Improving a minibinder against an EAL domain-containing protein

The target was an EAL domain-containing protein from Microbacterium: MLPADELAADLREAVRHGDLFAVFQPLIDLATGRIVAVEGLCRWKRDHGGLVTPDTFIPLAEKLGLIHEVGRFMLDECLAAVDHWRSAGTPLDVSVNVSPTQLAAESFSTYVREELSRRELTASALTIEITESLPMPDIAAIVPRLNRLLALGIGVSLDDYGTGHASVDRLESIPVSELKLDRSLIQGDSRQVMRELIVAVERARERGLRIVAEGIETQAHLTLARDLRCD

The starting minibinder was: MYINLNVILQYPRDGFAAIFVFFFDEEDGEEWLTIELEVPADSEITEVVVVYNGREITLPLDDDNREDEDSNGIYTYRYRIRR

Predicted starting complex, target first:
């Protein structure tokens, strides 16, 4: 762990000079085997310290008041990628992680709408991901913002379902269009984990949500995902 | 239902049109993931990073890992990764 003052100064420089970059993780349609979307993930490679994980630098960015600049960078990169893929004849949708601090800014939804319009992208090309682990008061504060995004046709994804004190009540209280099932639910083998997984899938299906299974690493995991898909 | 294979692609040097073909198998008691990447021949992407079983694995898009260019200008790269 580097001294916090040095890391903070480096992050300010990284944001100013573009040392951050985006990488993309594919979303595969289980029925067709084709890539239909990607998740944009922020990375930071320091000149002298190597790769800094988002788990380290995202909280730092929030503490330093840089999260809006990091978020703007990622949104711009993700939308540019969508635009590029569309122009190349291989349209893909994109999702991007957004913090509650970014969502609370009144300018956020306006900026997103304007960028989609300027690029002539449909709103459904973009999904905003929020983490399941947020405290309930934070969730209540962002519900109107999430509803606004959904009304614009922008996707909203609840990420990391199954990593916290997840409950069906929490899932039902958040306006979303997508549910991402954490690897701990997919790779877990206890009866309790399996029951939680089945209930989550049933509730998401009842709401018409898109369901994403994370952490598929073996044929057994793939078979589980296929079994959960059945109608 | 959609799945997320932990395949991280470095963007943004050119258009991304890779189509993943994947399967899992077992050999001599070991679990394996096979990935095929389809990448346009004019792509400037030089590597794909795969996170598999908690490991970050760099898969170079070079001549040594490339199979055939098809009639549409697509290269196919194939990798086999042990869990």
């Amino acid at each position: 762990m580097l001294p916090a003052d040095e890391l903070a100064a480096d992050l300010r420089e990284a944001v100013r000079h573009g040392d951050l970059f985006a990488v993309f993780q594919p979303l595969i349609d289980l029925a067709t085997g084709r890539i239909v979307a990607v998740e944009g993930l922020c990375r930071w490679k320091r000149d002298h310290g190597g790769l800094v994980t988002p788990d380290t630098f995202i909280p730092l960015a929030e503490k330093l008041g840089l999260i809006h600049e990091v978020g703007r960078f990622m949104l711009d990169e993700c939308l540019a990628a969508v635009d590029h893929w569309r122009s190349a004849g291989t349209p893909l949708d994109v999702s991007v992680n957004v913090s509650p601090t970014q969502l609370a800014a009144e300018s956020f939804s306006t900026y997103v709408r304007e960028e989609l319009s300027r690029r002539e992208l449909t709103a459904s090309a973009l999904t905003i991901e929020i983490t399941e682990s947020l405290p309930m008061p934070d969730i209540a504060a962002i519900v109107p913002r999430l509803n606004r995004l959904l009304a614009l046709g922008i996707g909203v994804s609840l990420d990391d379902y199954g990593t916290g004190h997840a409950s069906v009540d929490r899932l039902e209280s958040i306006p979303v269009s997508e549910l991402k099932l954490d690897r701990s639910l997919i790779q877990g083998d206890s009866r309790q984990v399996m029951r939680e997984l089945i209930v989550a899938v049933e509730r998401a299906r009842e709401r018409g949500l898109r369901i994403v299974a994370e952490g598929i690493e073996t044929q057994a995991h793939l078979t589980l995902a296929r079994d959960l898909r059945c109608d | 239902m959609y799945i997320n294979l932990n395949v991280i692609l470095q963007y943004p040097r050119d258009g991304f049109a890779a189509i993943f073909v994947f399967f899992f198998d077992e050999e001599d008691g070991e679990e394996w993931l096979t990935i095929e990447l389809e990448v346009p021949a004019d792509s400037e992407i030089t590597e794909v990073v795969v996170v598999y079983n908690g490991r970050e694995i760099t898969l170079p898009l070079d001549d040594d890992n490339r199979e055939d260019e098809d009639s549409n200008g697509i290269y196919t790269y194939r990798y086999r990764i042990r869990r």

All structures and rankings here are computed predictions, not laboratory measurements.

The first variant was P12A/G15L/F16A, in the binder's first helix. P12 had made no lasting contact, G15 had grazed target H84 and W85, and F16 had rested on target W85 and L92. The variant ranked far higher than the start and became the running best. The backbone of A12 now hydrogen-bonded to target W85, L15 packed against that tryptophan, and A16 met target T90 and L92. Moving bulk from position 16 to 15 may have seated the helix better, though no mutation was tested alone.

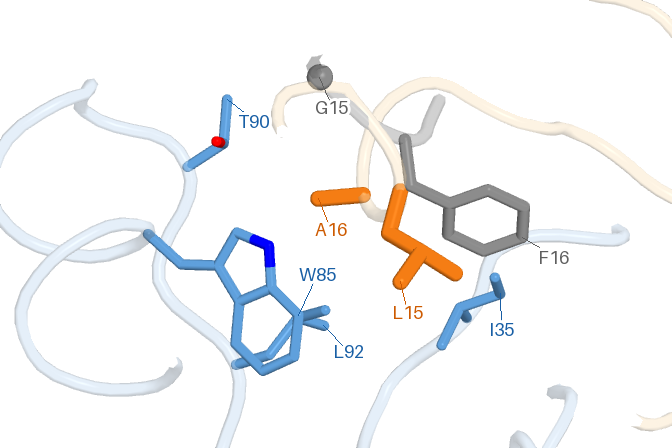
F16A and G15L near target I35, W85, T90 and L92, with the old binder overlaid on the new pose, old side chains gray, new ones orange and target residues blue. Dashes in these pictures mark polar contacts in a single prediction; the text counts only contacts that most of the models share.

I19W enlarged a binder residue that lay against target G33 and R34. It ranked far lower than the running best. The tryptophan found no stable partner, and neighboring binder F20 lost its backbone hydrogen bond to target G33, suggesting that the large ring displaced the strand.

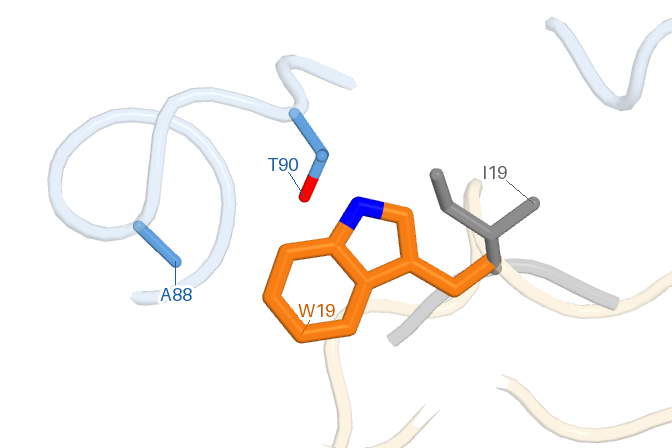
I19W, overlaid on the new pose, with target A88 and T90.

In F20H/N53M, binder F20 had packed against target I28 and I35 and bonded to the G33 backbone, while the backbone of binder N53 had bonded to target E217. This pair ranked far lower. M53 still touched target E217, but H20 only skimmed target G33 through I35. Histidine was probably too polar for the isoleucine patch, although N53M may share the blame.

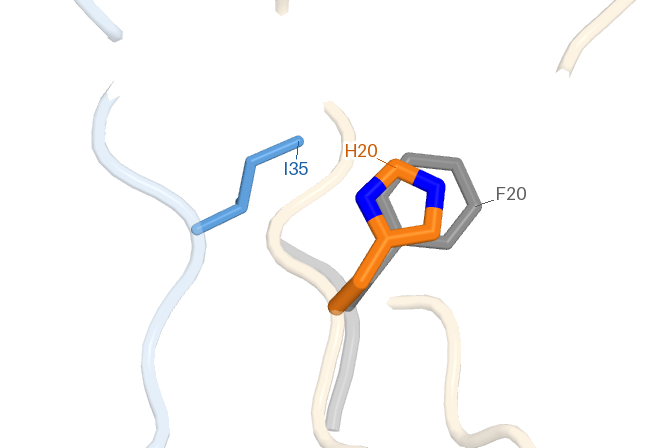
F20H, overlaid on the new pose, beside target I35.

Y11W/L15F enlarged two binder residues that leaned on target W85, with Y11 also reaching target F24 and A81. The variant ranked far lower, and no reliable binding pose emerged. Two larger rings may have overcrowded this surface.

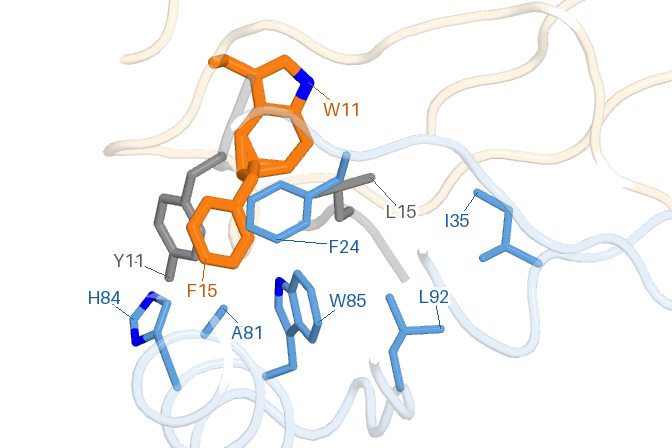
Y11W and L15F among target F24, A81, H84 and W85.

I8T changed a residue of the binder's second strand that sat against target V23. The result ranked far lower. Threonine kept that contact, but binder Y11 lost target F24 and A81. Perhaps threonine gave up nonpolar surface without adding a compensating interaction, though its contacts do not explain so large a drop.

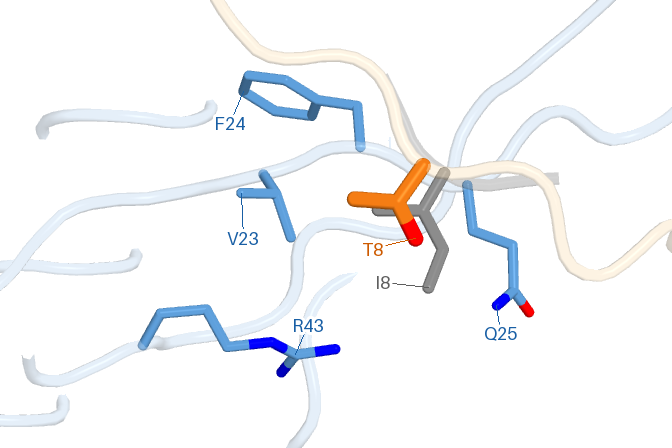
I8T with target V23, F24, Q25 and R43.

I3L/L5G altered binder I3, which packed against target L30 and I216 and bonded to the I28 backbone, and binder L5, which only brushed target I216. Ranking far lower, this variant could not be placed with confidence. Position 3 may need isoleucine's branching, or glycine may have loosened the adjoining loop.

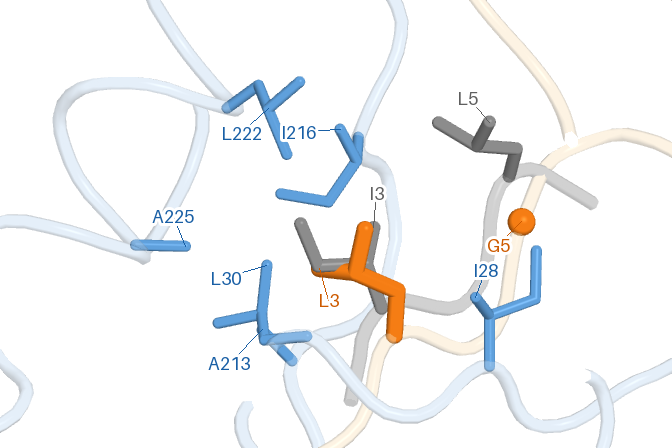
I3L and L5G near target I28, L30, A213 and I216.

L5Y/F20T/F24E replaced binder L5, at the fringe of target I216; binder F20, on target I28 and I35; and binder F24, which covered target I216 through Q219 and L222. It ranked far lower and yielded no dependable pose. Trading two buried-looking rings for polar groups plausibly removed hydrophobic packing, but the three effects cannot be separated.

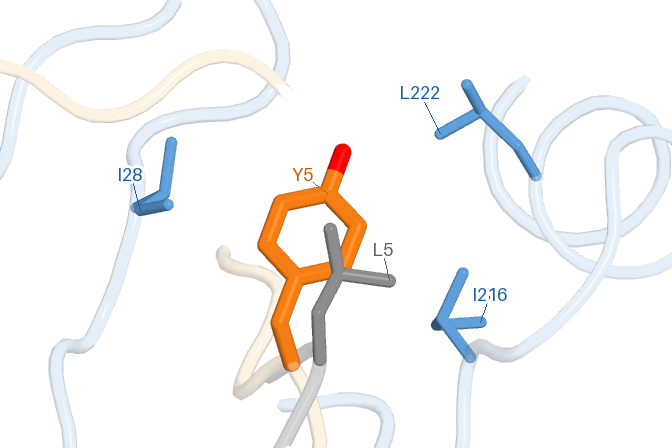
L5Y with target I28, I216 and L222.

R13M/F24S changed binder R13, in faint contact with target H84, W85 and T90, and again removed the binder's ring from the patch around target L222. The ranking was far lower and the pose uncertain. Loss of binder F24, shared with the previous variant, is the likelier cause, though it was never isolated.

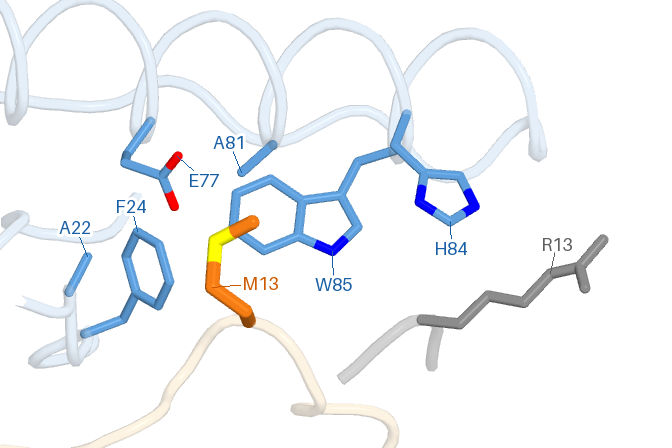
R13M, laid onto the earlier design's pose, near target F24, A81, H84 and W85.

I3E put a charge where the binder's isoleucine had met target L30 and I216. This single mutation ranked far lower, leaving no trustworthy pose. Burying a carboxylate between nonpolar side chains probably cost too much.

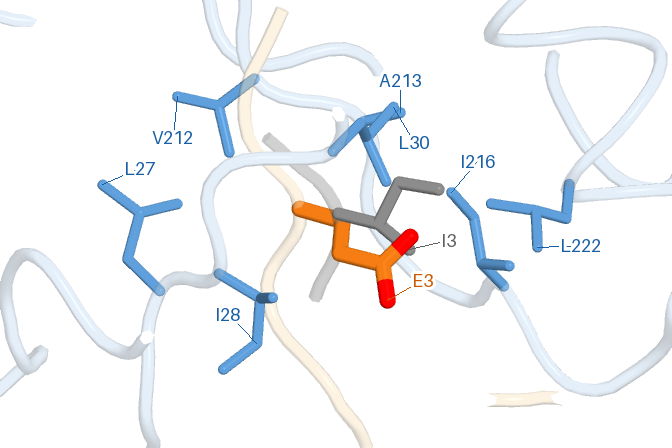
I3E among target I28, L30, A213 and I216.

V7G removed the binder side chain that rested on target P26. It ranked far lower than the running best. Glycine held no steady contact, and binder N6 lost its hydrogen bond to target Q25. Valine likely both covered the proline and kept the strand extended.

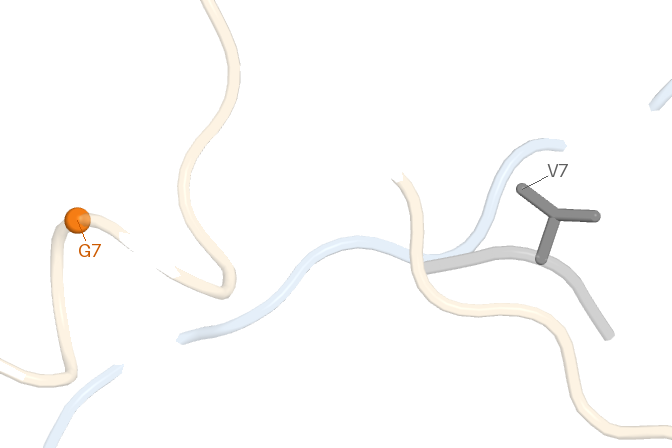
V7G, overlaid on the new pose, with no target residue close enough to draw.

L5F introduced a ring at the binder loop position that grazed target I216. This variant ranked higher and became the running best. F5 touched target Q25, P26 and I216 only lightly, while binder N4 gained a hydrogen bond to target E214 and binder R13 reached target A88. The benefit may therefore have been indirect, through a shift in how the binder sat. The similar tyrosine tried earlier could have been undone by its hydroxyl or its companion mutations.

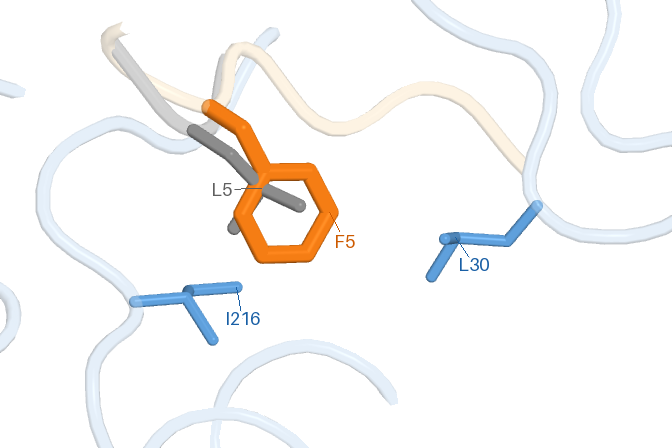
L5F beside target L30 and I216.

N6Y/I8M replaced binder N6, hydrogen-bonded to target Q25, and binder I8, still on target V23. The pair ranked far lower. Y6 lay against target E214 without the old bond, and M8 touched target V23 and L41. Added contact did not help, and the lost bond alone is an uncertain explanation.

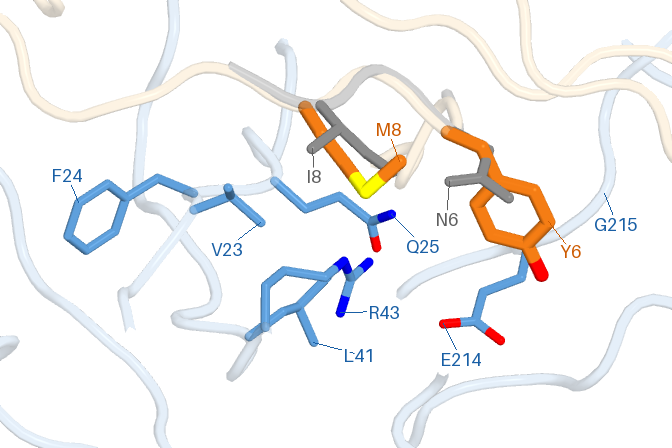
N6Y and I8M with target V23, Q25, L41 and E214.

N4S/I8E also changed the residue on target V23, along with binder N4, which had touched target Q25 and hydrogen-bonded to target E214 and the A213 backbone. It ranked higher and was carried forward as the running best. S4 made backbone hydrogen bonds with target A213, G215 and I216, while E8 kept target V23 and formed a salt bridge with target R43. The smaller serine may have let the backbones approach, and glutamate could pack with its stem while pairing its charge. Either mutation might account for the gain, which came despite binder N6 losing its bond to target Q25.

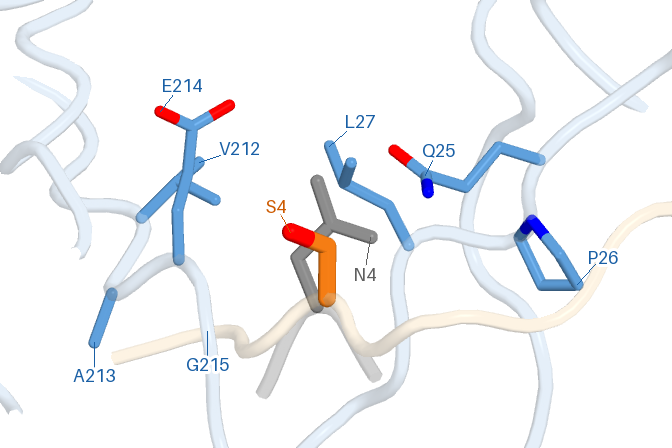
N4S near target Q25, A213, E214 and G215.

A18I enlarged a binder loop residue with no persistent target contact. It ranked lower. The isoleucine merely brushed target G33 through I35, and although some contacts formed elsewhere, binder S4 lost its backbone bonds to target G215 and I216. The extra bulk may have shifted the binder for little return.

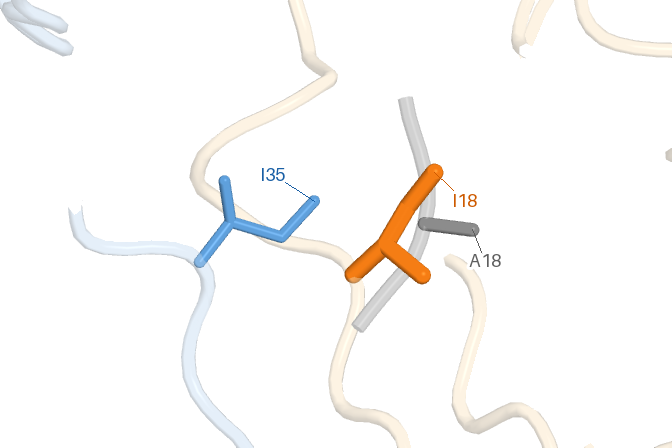
A18I, overlaid on the new pose, beside target I35.

E8R/F20Y reversed the binder charge paired with target R43 and added a hydroxyl to the binder ring on target I35. Together they ranked far lower. Y20 kept its contact, whereas R8 packed against target L41 with its positive charge near target R43. Repulsion in place of a salt bridge is the likely reason, though the tyrosine may have contributed.

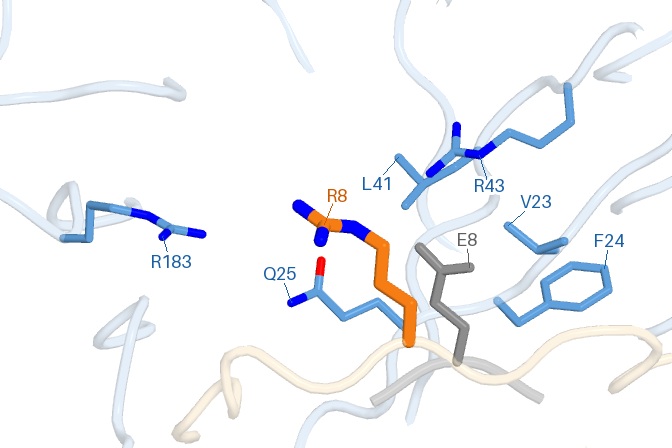
E8R with target V23, L41, R43 and R183.

V21L lengthened a binder strand residue lying against target G33 and R34. It ranked about the same, so the running best was kept. Leucine retained target R34 but not G33, suggesting some tolerance for a similar aliphatic side chain.

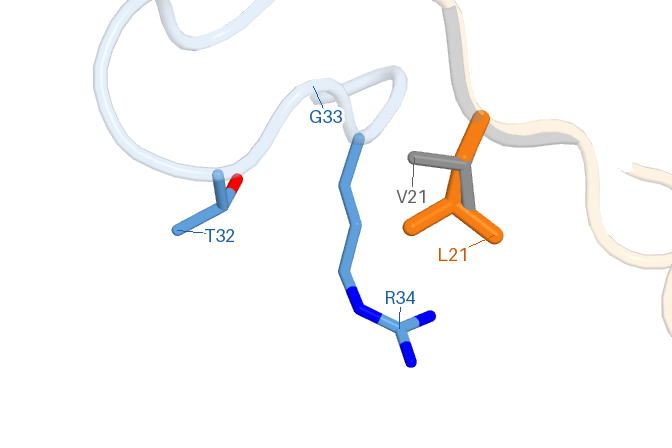
V21L near target T32, G33 and R34.

The overall best design carried N4S/L5F/I8E/P12A/G15L/F16A, ranked far higher than the start, and had a confidently predicted interface: MYISFNVELQYARDLAAAIFVFFFDEEDGEEWLTIELEVPADSEITEVVVVYNGREITLPLDDDNREDEDSNGIYTYRYRIRR

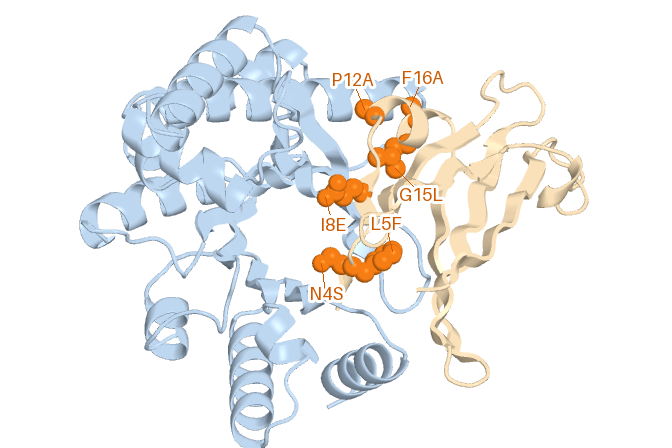
The whole final complex, with the target pale blue, the binder pale orange and side chains that differ from the start as orange spheres.

Against this target, the predictions favor a binder whose first four residues make backbone hydrogen bonds with target I28 and L30 and with the target stretch from I211 to I216. Within and just beyond that segment, they favor isoleucine at binder position 3, a small serine at 4 and phenylalanine at 5. The second strand did best with valine at 7 over target P26 and glutamate at 8 beside target V23 and R43, although serine and glutamate were tested only together.

In the binder's helix, the favored combination is leucine at 15, against target F24, W85 and L92, between alanines at 12 and 16. Phenylalanines at binder positions 20 and 24 appear worth keeping for target I35 and L222, on evidence from combined mutations. The predictions argue against a negative charge at binder position 3, glycine at 7, threonine or probably a positive charge at 8, extra bulk at 18 or 19, and larger rings at 11 and 15 together.